# Edits to a minibinder against a NifU N-terminal domain protein

The target is the NIF system FeS cluster assembly NifU N-terminal domain-containing protein from a Bacteroidota bacterium.

Target sequence: MNRSTGTSRTWKTSHGGRTVRYSKTYLEHFQAPRNIGEIDAPEGAAEAEHKGGGCFDRIRVTLRVRGGLVEEANFKARACSGTIAAASAGTEWAAGRPLEEVARVTPETLDDLLGGVPEKKRHSVELVAEALRLASADALEG

Starting binder sequence: YARKRATELDELEDELDEAMKEITAAYTSGNGQPEDEETAEAFKKFREIYLKIVEKQDEDEED

Folding the sequences together gives this model.
């Protein structure tokens, strides 16, 4: 029987009667994003964008796939902080995983990875999950 | 007052939001590294504000 690993707790809980706006994990991914870049001749690639409420976020995800696994995932974005943080966490999460698992990623998975995102950044986890799913589907077809 | 502490944290987080807006341009045009003094200054400001927020959290835990 394998012991399941528990999730890390962040400081996002209330302190002094107030919930912090951004988790520690969100801010660390924003300030030092992993996997910025673009893979040459990727096995899967996709672009996605969000327009709404005066915002315009755009992201491109590229995947290196070897042996059915995502070996490397990279992103480039013109976007708000939430999309940068979510793409950093999402591409980090995708590395080493089966391509079919990445093709099913949800916004909830990304939200959990970031320790929760503010309501006004919900579109960011939705956009990044979409980009990862589309890039993975592209790789599966090729 | 507890209300005053909440106002200070709100102000720090507003400053953090402004610093993050300045930094996002670097991620669009570069590889996420500060390439000029203005971008480097924005990263420095972000880190200073972040540490102040962490310090406020530590103070609350001591109480």
């Amino acid at each position: 029987m394998n012991r399941s690993t528990g999730t890390s707790r962040t400081w996002k809980t209330s302190h002094g009667g107030r919930t912090v706006r951004y988790s520690k994990t969100y801010l660390e991914h924003f300030q030092a994003p992993r996997n910025i870049g673009e893979i040459d001749a990727p096995e899967g690639a996709a672009e996605a964008e969000h327009k709404g409420g005066g915002c315009f976020d755009r992201i491109r995800v590229t995947l290196r796939v070897r042996g059915g696994l995502v070996e490397e995932a990279n992103f480039k974005a013109r976007a708000c902080s939430g999309t940068i943080a979510a793409a950093s966490a999402g591409t980090e999460w995708a590395a080493g995983r089966p391509l079919e698992e990445v093709a099913r990623v949800t916004p909830e998975t990304l939200d959990d990875l970031l320790g929760g995102v503010p309501e006004k950044k919900r579109h960011s986890v939705e956009l990044v999950a979409e980009a990862l799913r589309l890039a993975s589907a592209d790789a599966l077809e090729g | 007052y507890a209300r005053k502490r909440a106002t200070e944290l709100d102000e720090l987080e507003d400053e953090l939001d402004e610093a993050m807006k300045e930094i996002t341009a670097a991620y669009t045009s570069g590889n996420g590294q500060p390439e000029d003094e203005e971008t480097a200054e924005a990263f420095k400001k972000f880190r200073e504000i972040y540490l102040k927020i962490v310090e406020k959290q530590d103070e609350d835990e001591e109480d």

All complexes described here are computed models, and every binding outcome is predicted from them rather than measured.

## Mutant 1

With p.Tyr1Gly, p.Asp14Glu, p.Thr28Ser and p.Gln57Lys, the binder is predicted to hold the target about as firmly as the starting design, which remains the parent (the best design so far). Binder position 14 loses its salt bridge to target Arg21, and position 57 now only grazes target Val20, while position 28 still meets target Arg78. The lost contacts appear dispensable.

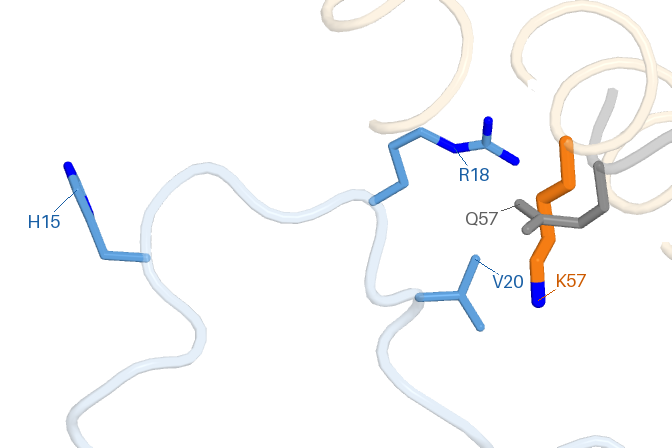
The p.Gln57Lys edit, with the old side chain in gray, the new one in orange, and target His15, Arg18 and Val20 in blue. Throughout, dashed lines are the polar contacts of just the one model drawn; the discussion ignores those that don't recur across predictions.

## Mutant 2

In silico, p.Leu16Ala, p.Asn31Asp and p.Glu61Lys should sharply lower affinity. In the parent, Leu16 rests against target Tyr22 and Leu27, and Glu61 against target His15. The mutant cannot be placed reliably, so loss of leucine's hydrophobic bulk is only a possible cause.

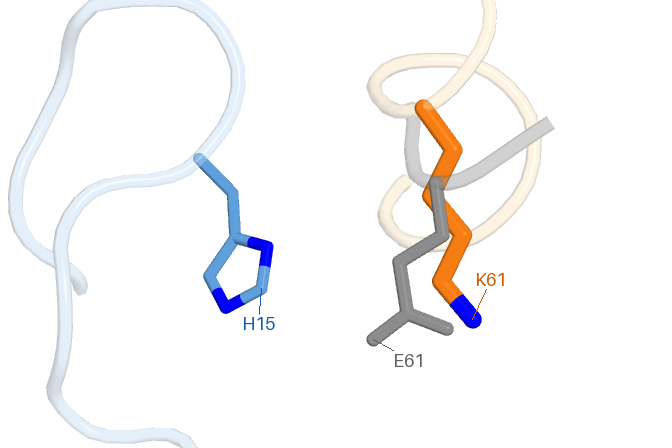
The p.Glu61Lys edit beside target His15, overlaid on the parent's pose.

## Mutant 3

The p.Met20Leu, p.Asp60Glu mutant shows greatly reduced predicted binding. The parent's Met20, in helix 1, sits among target Tyr22, Phe30 and Ser81, whereas its Asp60 hardly reaches the target. No dependable complex emerges, but branched leucine may fit this site less well than flexible, unbranched methionine.

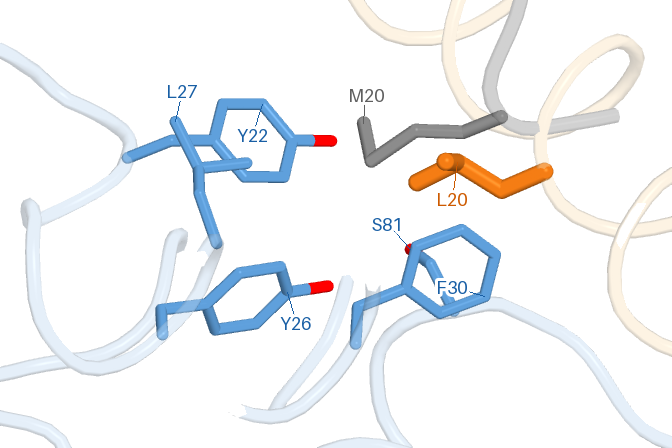
The p.Met20Leu edit among target Tyr22, Tyr26, Leu27, Phe30 and Ser81.

## Mutant 4

The edits are p.Asp10Glu, p.Glu13Ala and p.Asp17Ser, and the modelled hold is far looser. The parent's Glu13 forms salt bridges with target Arg18 and Arg21, and its Asp17 pairs with target Arg21 and hydrogen-bonds to target Tyr22. Removing both carboxylates plausibly leaves this basic patch unmatched, although the mutant's placement is uncertain.

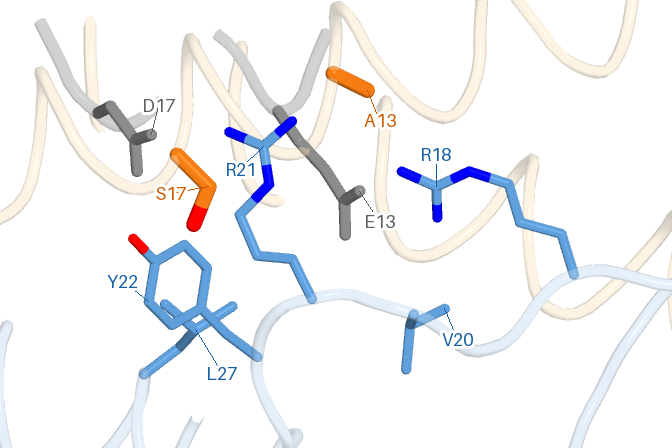
The p.Glu13Ala and p.Asp17Ser edits near target Arg18, Arg21 and Tyr22, overlaid on the parent's pose.

## Mutant 5

With p.Met20Trp, p.Tyr50Val and p.Asp60Thr, the binder is expected to hold the target much less firmly. Its new contacts are unresolved. Tryptophan may crowd the space between target Tyr22 and Phe30, and valine may fall short of target Leu27, which the parent's Tyr50 covers.

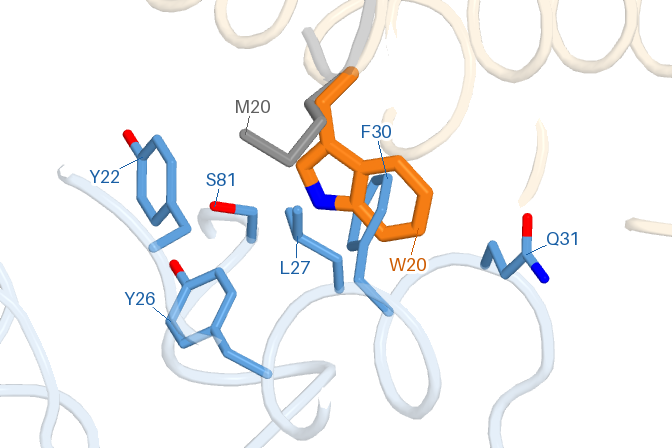
The p.Met20Trp edit near target Tyr22, Leu27 and Phe30, overlaid on the parent's pose.

## Mutant 6

In silico, p.Ala6Glu, p.Tyr50Lys and p.Asp58Glu should raise affinity, and this mutant becomes the parent. Binder Lys50 keeps tyrosine's contact with target Leu27 and adds a hydrogen bond to target Gln31, as suits a hydrocarbon chain ending in an amine. Binder Glu6 gains a salt bridge to target Arg3, while binder Glu58 has no stable partner. Either new bond could contribute.

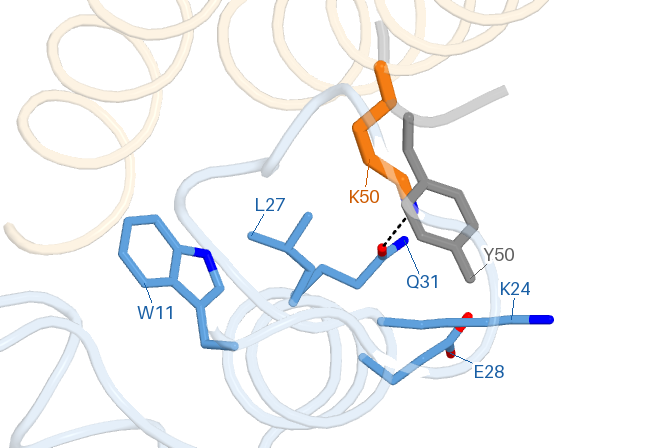
The p.Tyr50Lys edit near target Lys24, Leu27, Glu28 and Gln31.

## Mutant 7

The p.Asp17Glu, p.Ile53Tyr mutant shows improved predicted binding and becomes the parent. Binder Ile53 only brushes target Val20, but tyrosine reaches target Tyr22 and Leu27 and hydrogen-bonds to the Tyr22 backbone. The binder shifts, and its Glu17 keeps target Tyr22 and Lys120 as partners. Target Arg21 exchanges salt bridges with binder positions 14 and 17 for one with binder Asp10. The added ring may explain the gain, though neither edit is tested alone.

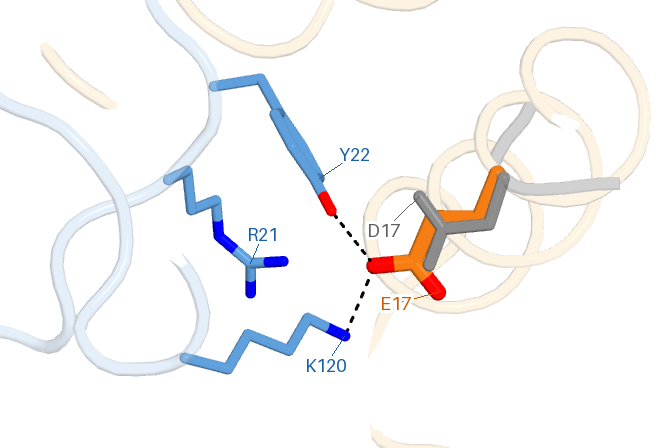
The p.Asp17Glu edit with target Arg21, Tyr22 and Lys120.

## Mutant 8

The edits are p.Glu17Phe, p.Tyr27Phe, p.Thr28Gln and p.Tyr53Phe, and the computed hold is far looser. All four parent residues make hydrogen bonds, with binder Tyr27 engaging the backbone of target Phe30 and Gln31. Phenylalanine side chains cannot make such bonds, but without a trustworthy complex no single loss can be blamed.

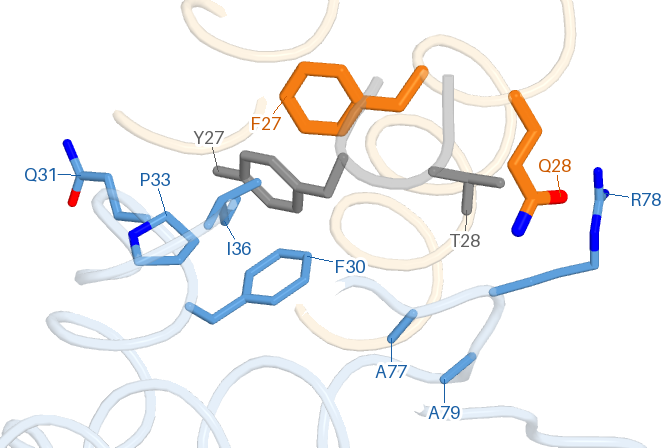
The p.Tyr27Phe and p.Thr28Gln edits near target Phe30, Gln31 and Arg78, overlaid on the parent's pose.

## Mutant 9

With p.Leu9Glu, p.Met20Phe, p.Tyr27Arg and p.Asp63Asn, the binder is predicted to hold the target far less firmly. Binder Arg27 preserves the backbone hydrogen bonds but gives up packing against target Phe30, Ile36 and Ile84. Binder Phe20 retains methionine's neighbours, yet the binder shifts, parting its Asp10 from target Arg21 and its Tyr53 from target Leu27. A rigid ring at position 20 may be hard to accommodate.

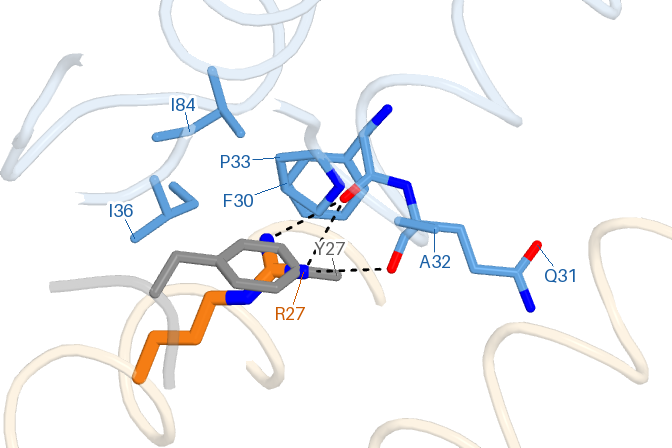
The p.Tyr27Arg edit near target Phe30, Gln31, Pro33, Ile36 and Ile84.

## Mutant 10

In silico, p.Glu17Asp, p.Tyr27Trp, p.Thr28Ala and p.Glu37Arg should leave affinity about the same, and the parent is kept. Binder Asp17 has the same partners as glutamate. Binder Trp27 lies against target Phe30 and Ile84 without tyrosine's hydrogen bonds. New salt bridges, from binder Glu6 and Glu13 to target Arg21 and Lys120 respectively, may compensate.

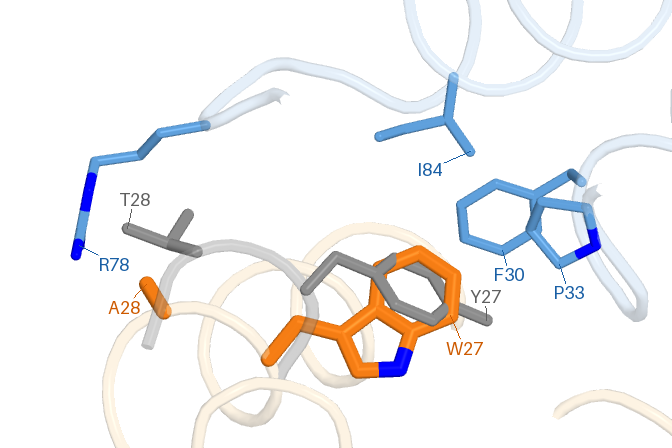
The p.Tyr27Trp and p.Thr28Ala edits near target Phe30, Arg78 and Ile84, with the parent overlaid on the new pose.

## Mutant 11

The p.Leu9Gln, p.Ile23Pro, p.Phe46Pro, p.Asp63Ser mutant shows much weaker predicted binding. The parent's Ile23 and Phe46 both cover target Phe30, one from each helix. No reliable arrangement is found, and the prolines probably disturb both helices as well as removing hydrophobic surface.

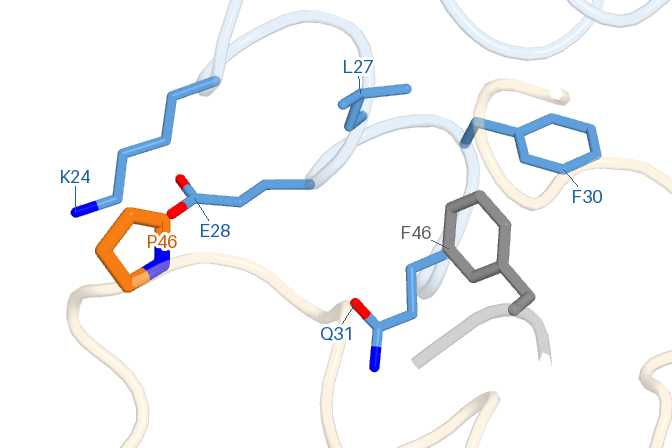
The p.Phe46Pro edit near target Leu27, Phe30 and Gln31, overlaid on the parent's pose.

## Mutant 12

The edits are p.Asp10Asn, p.Glu13Leu, p.Arg47His and p.Tyr53Ser, and the modelled hold is much looser. They remove both acids paired with target Arg21 and the ring that meets target Tyr22 and Leu27. Either loss could matter, and the mutant's position on the target is unclear.

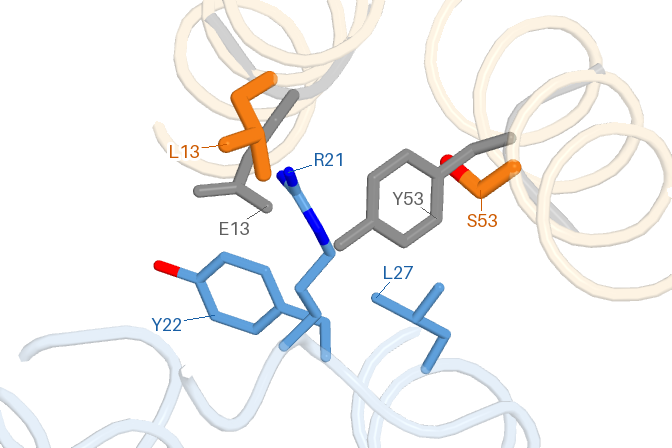
The p.Tyr53Ser and p.Glu13Leu edits near target Arg21, Tyr22 and Leu27, overlaid on the parent's pose.

## Mutant 13

With p.Asp10Leu, p.Glu17Leu, p.Phe43Asn and p.Val54Asn, the binder is expected to hold the target far less firmly. Leucines cannot replace the parent's salt bridges to target Arg21 and Lys120, and asparagine may sit less well than binder Val54 against target Lys24. The mutant complex is too uncertain to confirm either explanation.

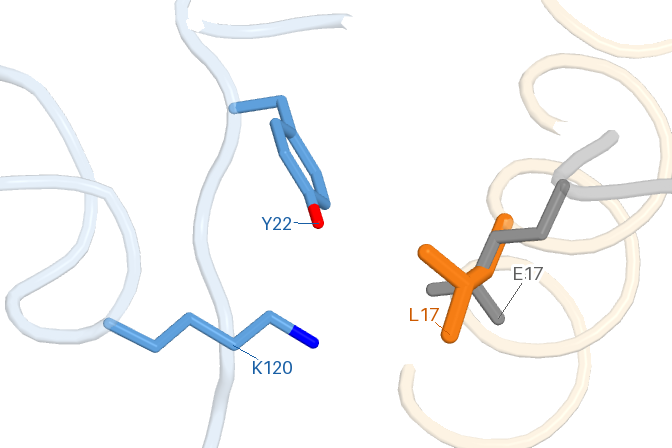
The p.Glu17Leu edit beside target Tyr22 and Lys120.

## Mutant 14

In silico, p.Glu13Pro, p.Leu16Phe and p.Gln57Ser should greatly lower affinity. All three parent residues contact target Tyr22, with binder Gln57 hydrogen-bonding to its backbone. The new geometry is unsettled, but proline removes a charge and may distort helix 1, phenylalanine may be too bulky, and serine too short.

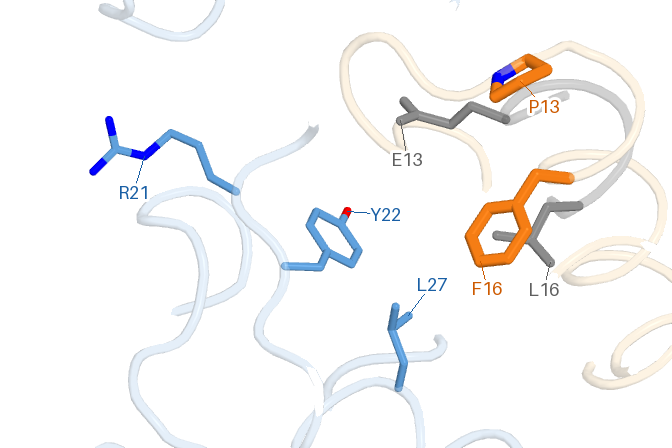
The p.Leu16Phe and p.Glu13Pro edits with target Arg21, Tyr22 and Leu27.

## Mutant 15

The p.Tyr27Arg, p.Thr28Ala, p.Glu35Asp, p.Val54Leu mutant shows improved predicted binding and becomes the parent. Binder Leu54 keeps valine's contact with target Lys24 and extends to target Leu27, a plausible source of the gain. Binder Arg27 still bonds to the backbone of target Phe30 and Gln31 and touches target Pro33, but sheds other packing. Binder Ala28 loses a hydrogen bond to the target Ala77 backbone. Given these losses, the contacts explain the result only partly.

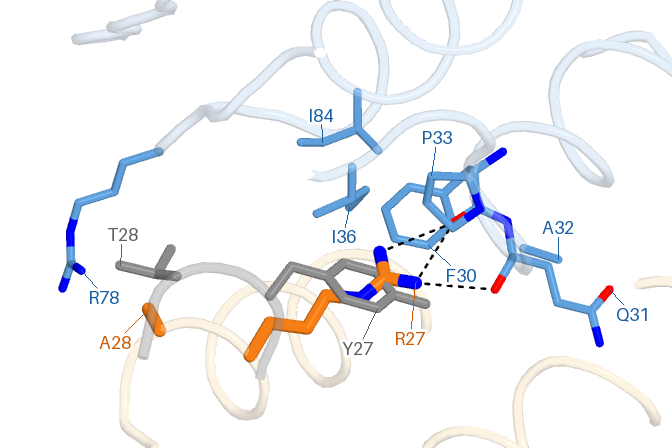
The p.Tyr27Arg and p.Thr28Ala edits near target Phe30, Gln31, Pro33 and Arg78.

## Mutant 16

The edits are p.Glu17Phe, p.Arg27Tyr, p.Leu54Asp and p.Asp63Phe, and the computed hold is far looser. Binder Tyr27 recovers its earlier packing. However, binder Phe17 forfeits the bonds to target Tyr22 and Lys120, binder Asp54 misses target Leu27, and binder Lys50 loses its bond to target Gln31. These losses appear to outweigh anything tyrosine restores.

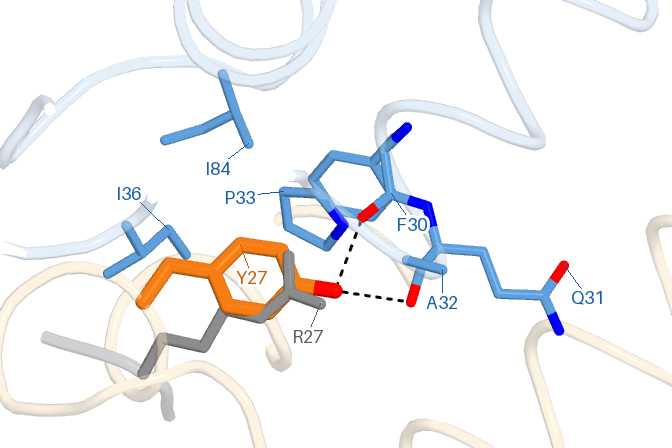
The p.Arg27Tyr edit near target Phe30, Pro33, Ile36 and Ile84, with the parent overlaid on the new pose.

## Mutant 17

With p.Leu9Gln, p.Glu13Met, p.Asp14Glu and p.Phe43Lys, the binder is predicted to hold the target much less firmly. The parent's Leu9 and Glu13 engage target Arg21, and its Phe43 leans on target Gln31. No convincing complex results, though the outcome matches those of the other mutants lacking binder Glu13.

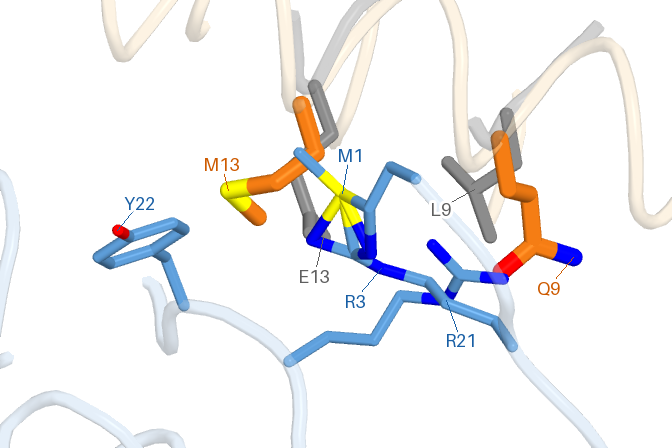
The p.Glu13Met and p.Leu9Gln edits near target Arg21 and Tyr22, overlaid on the parent's pose.

## Mutant 18

In silico, p.Leu16Trp, p.Met20Phe, p.Phe43Thr and p.Leu54Asp should steeply lower affinity. The parent's Leu16, Met20 and Leu54 all converge on target Leu27. Large rings and a carboxylate probably fit this hydrophobic cluster poorly, although the mutant cannot be positioned with confidence.

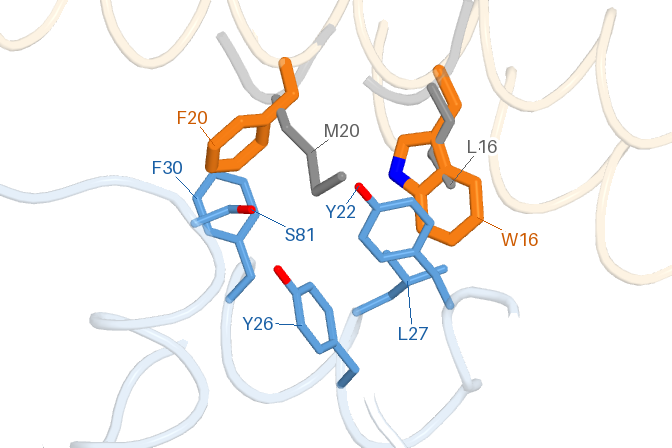
The p.Met20Phe and p.Leu16Trp edits near target Tyr22, Leu27 and Phe30, overlaid on the parent's pose.

## Mutant 19

The p.Phe46Tyr, p.Lys50Asn mutant shows reduced predicted binding. Binder Tyr46 keeps its packing and adds a hydrogen bond to the target Leu27 backbone, but the shorter binder Asn50 loses the bond to target Gln31. Binder Leu16 also separates from target Tyr22. The added bond apparently does not make up for these changes.

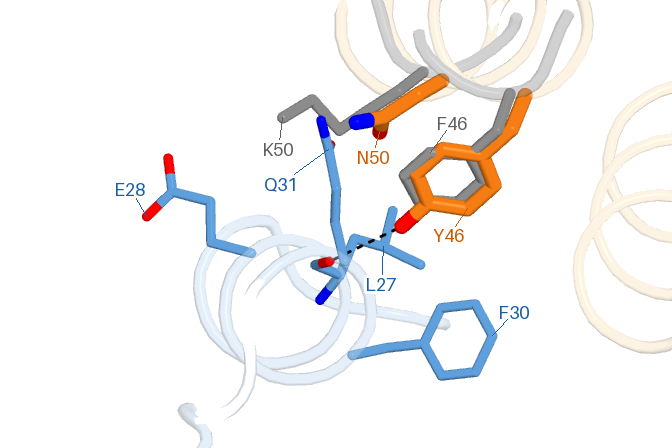
The p.Phe46Tyr and p.Lys50Asn edits with target Leu27, Glu28, Phe30 and Gln31.

## Final design

Mutant 15 is the best design overall and is predicted to bind far better than the starting design, with a confidently modelled interface. It carries p.Ala6Glu, p.Tyr50Lys and p.Asp58Glu from mutant 6, p.Asp17Glu and p.Ile53Tyr from mutant 7, and its own p.Tyr27Arg, p.Thr28Ala, p.Glu35Asp and p.Val54Leu.

Final binder sequence: YARKRETELDELEDELEEAMKEITAARASGNGQPDDEETAEAFKKFREIKLKYLEKQEEDEED

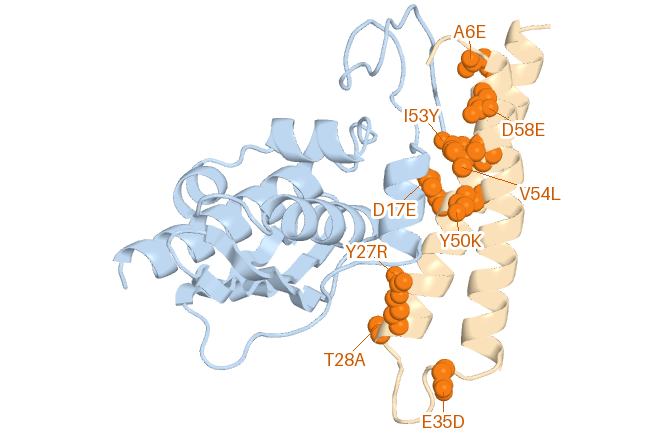
The final complex, with the target in pale blue, the binder in pale orange, and side chains that differ from the start as orange spheres.

## What the predictions favor

Because edits always come in groups, preferences at single positions are inferences. The predictions favor a hydrophobic cluster over target Tyr22, Leu27 and Phe30, supplied by binder Leu16, Met20 and Ile23 on helix 1 and Phe46, Tyr53 and Leu54 on helix 2. Beside it, they favor acids at binder positions 10 and 13, facing target Arg21, and aspartate or glutamate at position 17, facing target Tyr22 and Lys120.

Around the cluster, they favor side chains that both pack and hydrogen-bond, with binder Lys50 bonding to target Gln31 and binder Tyr53 to the target Tyr22 backbone. Binder position 27 seems more permissive, since tyrosine, tryptophan and arginine each appear in designs that fare well.

The predictions disfavor designs that replace binder Met20 with leucine or an aromatic residue, shrink or enlarge Leu16, remove the acids at positions 13 and 17, make position 54 polar, or put proline in either helix.